# Substitutions in a nanobody against a Rieske domain protein

Our target is a Rieske (2Fe-2S) domain protein from Pseudomonadota: MSWIKTIETARLADEGVACAEAAGRRIAFYEVEGEFFATDDLCTHGRAFLSDGYLDGHMIECPLHQGLFDVRTGAPCGAPCTEAIRTYPVRVEDGVLHVMVEEG

Our starting binder is a nanobody of 119 residues: EVQLVESGGGLVQPGRSLTLSCAASGFTFLYYYAGWYRQAPGKQRELVAAIFRRRTDYADSVKGRFTISRDNAKNSIYLQMNSLRPEDTALYYCARLRRIFGGYRALYWGQGTQVTVSS

The site we will look at is rich in acidic side chains. It includes the target's D14 and E15, the stretch from E31 to G34, a strand running from Y54 to D56, and E61, Q66, L68, A79 and P80. We number each chain sequentially, without an antibody scheme.

All the structures and outcomes here are computed predictions, not measurements. Each variant is made from the best design so far, which we call the working design, and compared with it. At the outset, the nanobody cannot be placed on the target with confidence.

Variant 1. Under R53N, in CDR2, predicted binding is worse. The binder trades a long, positive side chain for a short, neutral one. Neither version has a reliable placement, so contacts cannot explain the result, and we keep R53.

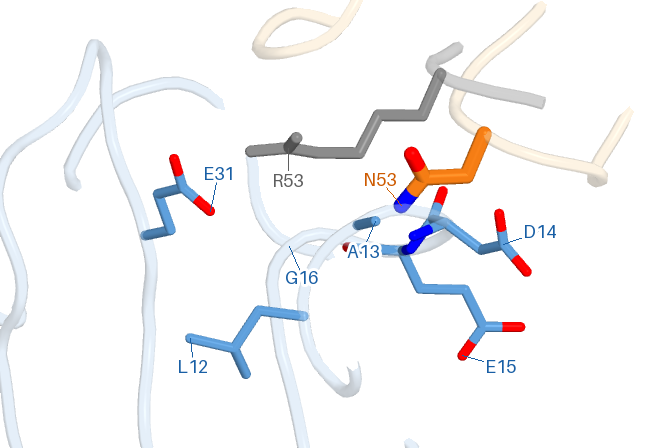
R53N, with the old side chain in gray, the new one in orange, and target residues L12 to G16 and E31 in blue. Dashes in these pictures mark polar contacts in a single prediction; only those that persist from model to model count as bonds in the text.

Variant 2. Y32H in CDR1 and R99L in CDR3, applied together, yield a binder predicted to be about equivalent to the working design. There is still no settled interface to inspect, and we carry neither substitution forward.

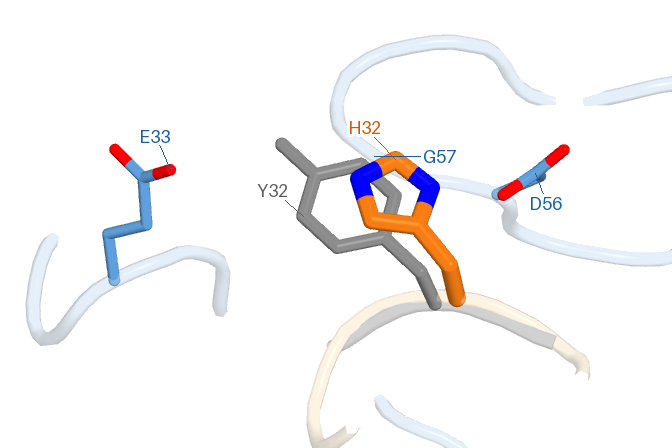
Y32H, with target residues E33, D56 and G57.

Variant 3. If the binder undergoes I100L, in CDR3, its complex is expected to form far more readily. A credible pose now appears, with the binder's L100 resting against target L68. Leucine and isoleucine differ only in where they branch, so shape may be what matters for this hydrophobic contact or for the loop. This becomes our working design.

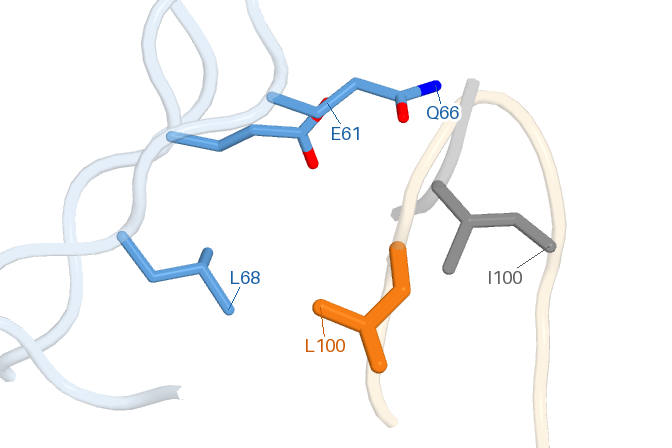
I100L, with target residues E61, Q66 and L68.

Variant 4. Under L100E, modelled binding is worse. The glutamate gives up the contact with target L68, and the backbone of binder F101 loses its hydrogen bond to target E61. In this setting, a carboxylate seems a poor replacement for leucine beside a hydrophobic partner. We stay with L100.

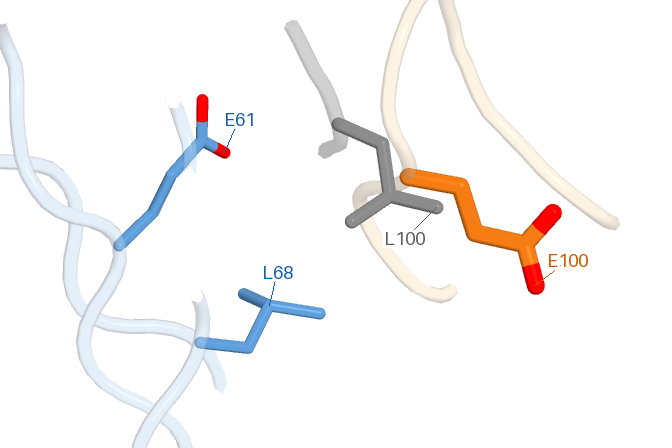
L100E, with target residues E61 and L68.

Variant 5. Y33K in CDR1 and R54I in CDR2 together yield about the same predicted affinity. Binder position 33 lets go of target D56, while position 54 trades its salt bridge with target D14 for simple packing. Elsewhere, binder Y31, L100 and F101 lose contacts, but R53 meets target G16 and R99 meets target D56 and E61. Gains and losses may cancel, and we adopt neither substitution.

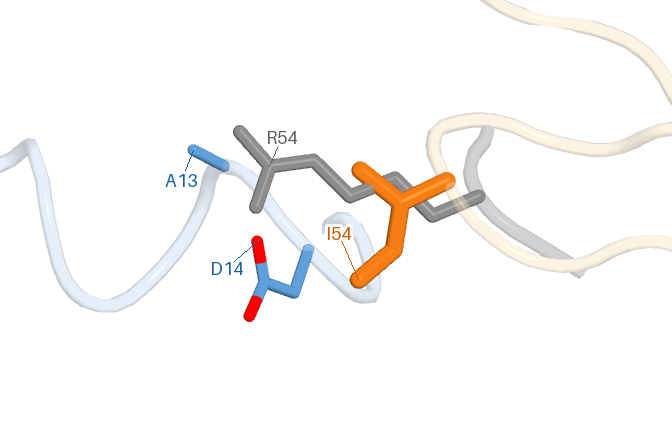
R54I, with target residues A13 and D14.

Variant 6. If the binder takes F52D in CDR2 along with L100E, the complex is predicted to form more readily. Binder F52 only grazes target E15 and L55, and its replacement grazes target Y54, while E100 keeps just a light touch on target L68.

The larger changes lie elsewhere. Hydrogen bonds appear from binder Y31 to target E31, from the backbone of binder Y33 to target D56, and from binder R53 to the backbone of target D14. In exchange, binder Y31 loses its bond to target G34, and R54 and R55 lose their respective salt bridges to target D14 and E15. Since L100E alone is unfavorable, F52D probably drives this rearrangement, by itself or in combination. We carry both forward.

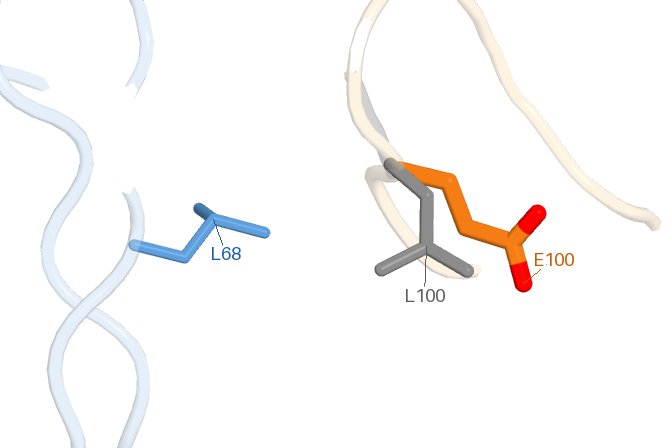
L100E beside target L68, with the old binder laid onto the new pose.

Variant 7. Under Y31I in CDR1 and R98L in CDR3, predicted binding is far worse, and the pose becomes uncertain. In the working design, binder Y31 lies along target E31, V32 and E33, hydrogen bonds to E31, and pairs backbone to backbone with target G57. Binder R98 only brushes target D56. The tyrosine looks like the greater loss, though this pair cannot prove it. We keep neither substitution.

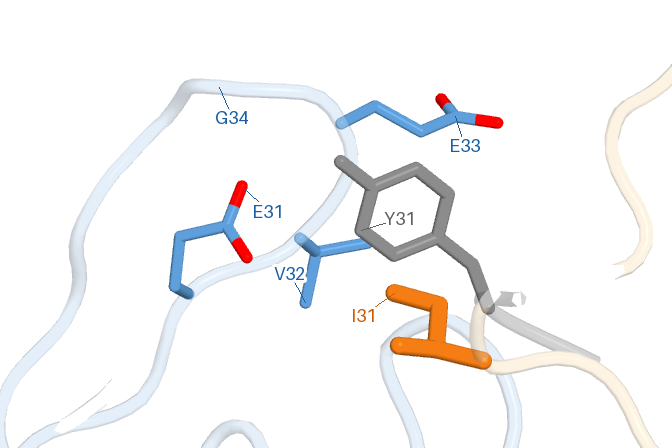
Y31I laid onto the earlier design's pose, with target residues E31 to G34.

Variant 8. R54Y in CDR2 and L97R in CDR3 yield a far looser binder in the prediction, with no dependable placement. Before the change, binder R54 forms a salt bridge with target E15 and hydrogen bonds to the target backbone from S51 to G53, while binder L97 hardly reaches target D56. Tyrosine cannot supply that charge pairing, but the new arginine might also disturb CDR3. We discard both.

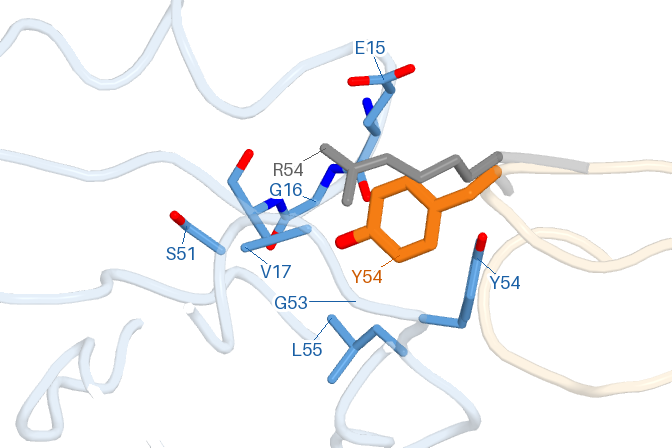
R54Y laid onto the earlier design's pose, with target residues including E15, S51, G53 and Y54.

Variant 9. If the binder undergoes Y31L and R98I, its complex is expected to form far less readily. No convincing pose remains. Leucine lacks the hydroxyl that tyrosine can offer target E31, and isoleucine removes a positive charge near target D56. Again we cannot separate the effects, and the working design stands.

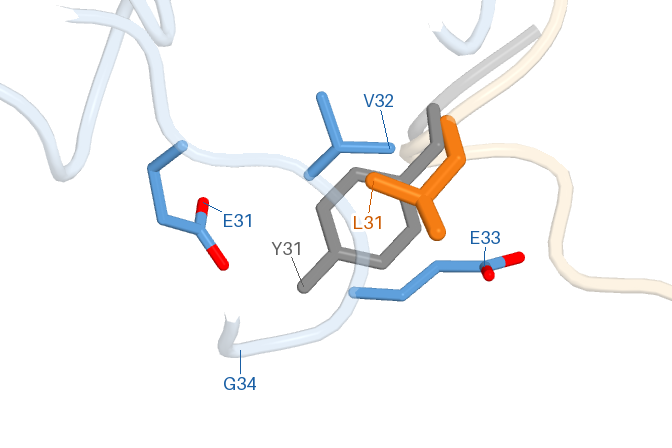
Y31L laid onto the earlier design's pose, with target residues E31 to G34.

Variant 10. Under Y31A alone, computed binding is far worse. Here we do isolate the position: trimming this tyrosine to a methyl group is enough to unsettle the whole placement. Alanine still has the backbone atoms to pair with target G57, so we infer that the side chain's packing and hydrogen bond at target E31 matter. We keep Y31.

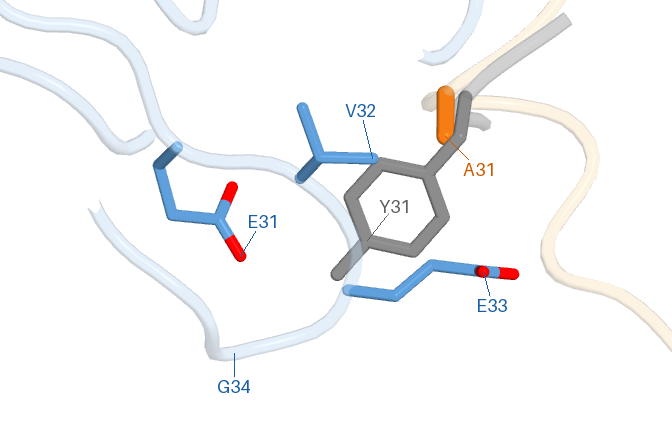
Y31A, with target residues E31, V32, E33 and G34.

Variant 11. Y32N in CDR1 and R55V in CDR2, applied together, yield a much looser predicted binder that cannot be reliably positioned. In the working design, Y32 hydrogen bonds to target E33 and sits against E33 and G57, while binder R55 lies on target Y54 and forms a salt bridge with target E61. Either shorter replacement might fail to reach its partners. Neither goes forward.

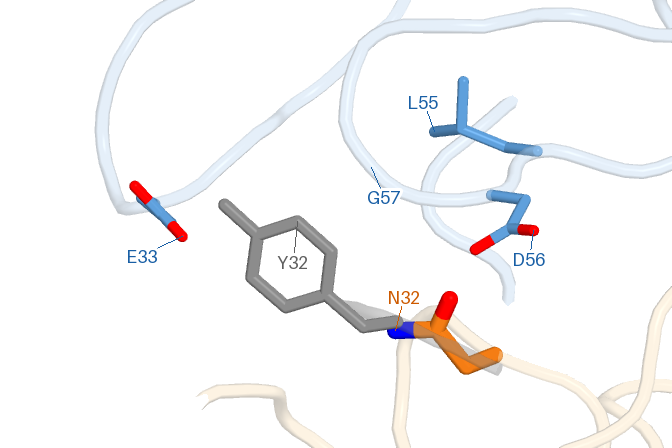
Y32N, with target residues E33, L55, D56 and G57.

Variant 12. If the binder takes D52L in CDR2 and G103T in CDR3, the modelled complex forms more readily. Where the aspartate only skims target Y54, leucine settles against target Y54, L55 and D56. A nonpolar side chain plausibly suits this strand better than a negative charge near D56.

Binder T103 has no consistent contact, although the backbone of its neighbor G102 gains a hydrogen bond to target Q66, so either substitution may contribute. Binder R54 also regains its salt bridge to target D14, while R53 loses contacts with target A13, D14 and G16. Both substitutions enter the working design.

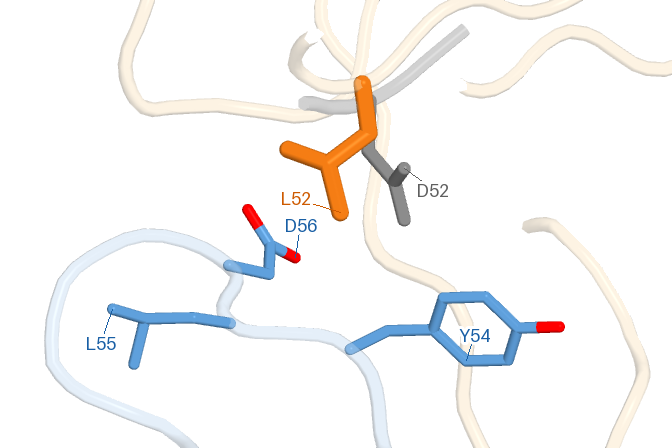
D52L, with target residues Y54, L55 and D56.

Variant 13. Under Y32V, predicted binding is far worse. The hydrogen bond to target E33 disappears, and valine makes only glancing contact with target D56 and G57. Notice that the effect spreads: binder Y31 loses its packing against target E31, and binder L52 against target D56. In this pose, the tyrosine's reach appears to support the surrounding interface, and we keep it.

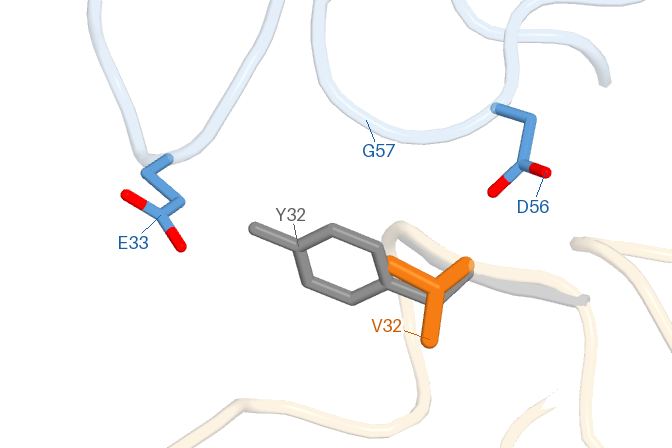
Y32V, with target residues E33, D56 and G57.

Variant 14. Y31I and L52K together yield a far looser binder in the model, with no trustworthy pose. The binder loses the tyrosine that engages target E31, and puts a charge where leucine lies against target Y54 to D56. Either could contribute, and we retain neither.

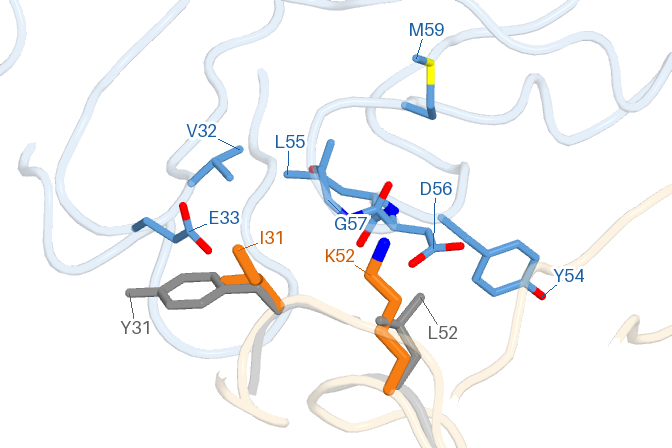
Y31I and L52K laid onto the earlier design's pose, with target residues V32, E33, Y54 to G57 and M59.

Variant 15. If the binder undergoes Y31I with F101L in CDR3, its complex is expected to form less readily. This time we have a pose to read. Binder I31 still touches target E33 and keeps the backbone bond to G57, but loses target E31 and V32. Binder F101 fits against target Q66, A79 and P80, whereas L101 only skims that patch. Binder R53 also leaves target E31 for the backbone of target E15 and L55. Both aromatic rings may offer surface that the smaller side chains lack, and we keep both rings.

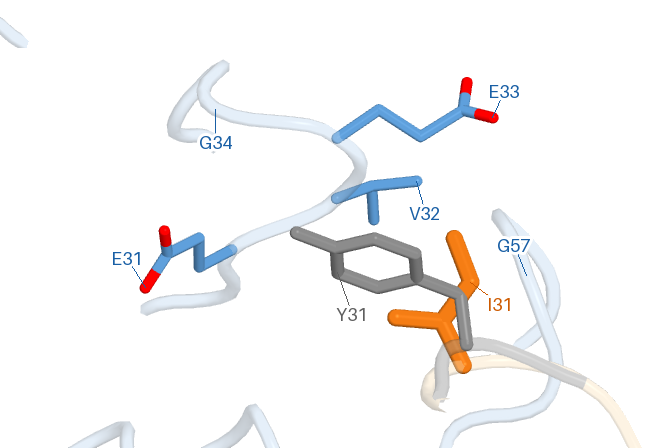
Y31I, with target residues E31 to G34 and G57.

Variant 16. R54H yields a binder predicted to be roughly equivalent to the working design. Histidine stays against target D14 without the arginine's salt bridge, which suggests that this charge pair adds little in the present pose. We leave R54 in place.

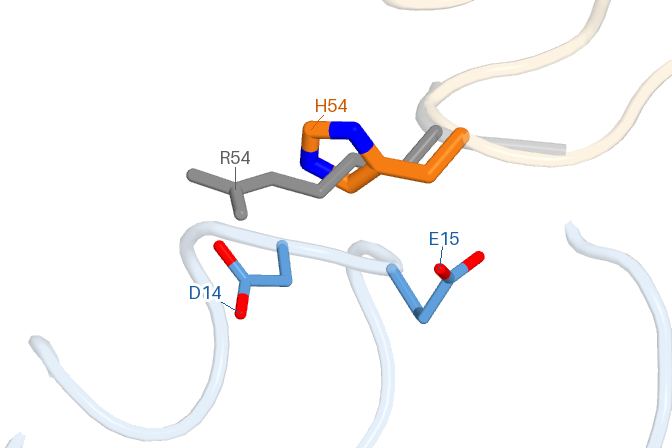
R54H, with target residues D14 and E15.

The best design overall is therefore variant 12, which differs from the start by F52L, I100E and G103T. It is predicted to bind far better than the starting nanobody, with moderate confidence in the interface.

Its sequence is: EVQLVESGGGLVQPGRSLTLSCAASGFTFLYYYAGWYRQAPGKQRELVAAILRRRTDYADSVKGRFTISRDNAKNSIYLQMNSLRPEDTALYYCARLRREFGTYRALYWGQGTQVTVSS

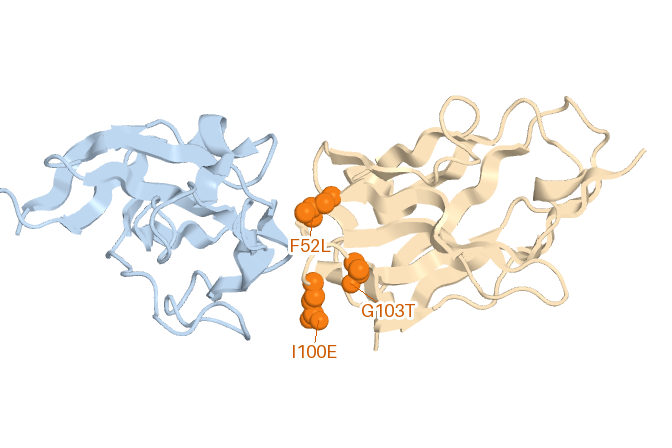
The final complex, with the target in pale blue, the binder in pale orange, and side chains that differ from the start as orange spheres.

So what does this target want from a binder? The predictions most clearly favor tyrosines at binder positions 31 and 32, where they combine packing with hydrogen bonds to target E31 and E33. Backbone bonds from binder Y31 and Y33 to target G57 and D56 complete that region. With less certainty, because the evidence comes from paired substitutions, they favor leucine at binder position 52 against the target's Y54 strand, and phenylalanine at 101 against target Q66, A79 and P80.

Around these, the favored design meets acids with arginines: binder R53, R54, R55, R98 and R99 pair with target E31, D14, E15, D56 and E61, respectively. Not every bridge seems necessary, since histidine serves about as well at binder position 54, and the choice at position 100 needs to be judged alongside the other substitutions. The predictions advise caution with the pairs that put lysine at binder position 52, tyrosine at 54 or valine at 55. Above all, they argue against replacing the binder's Y31 or Y32 with smaller aliphatic side chains.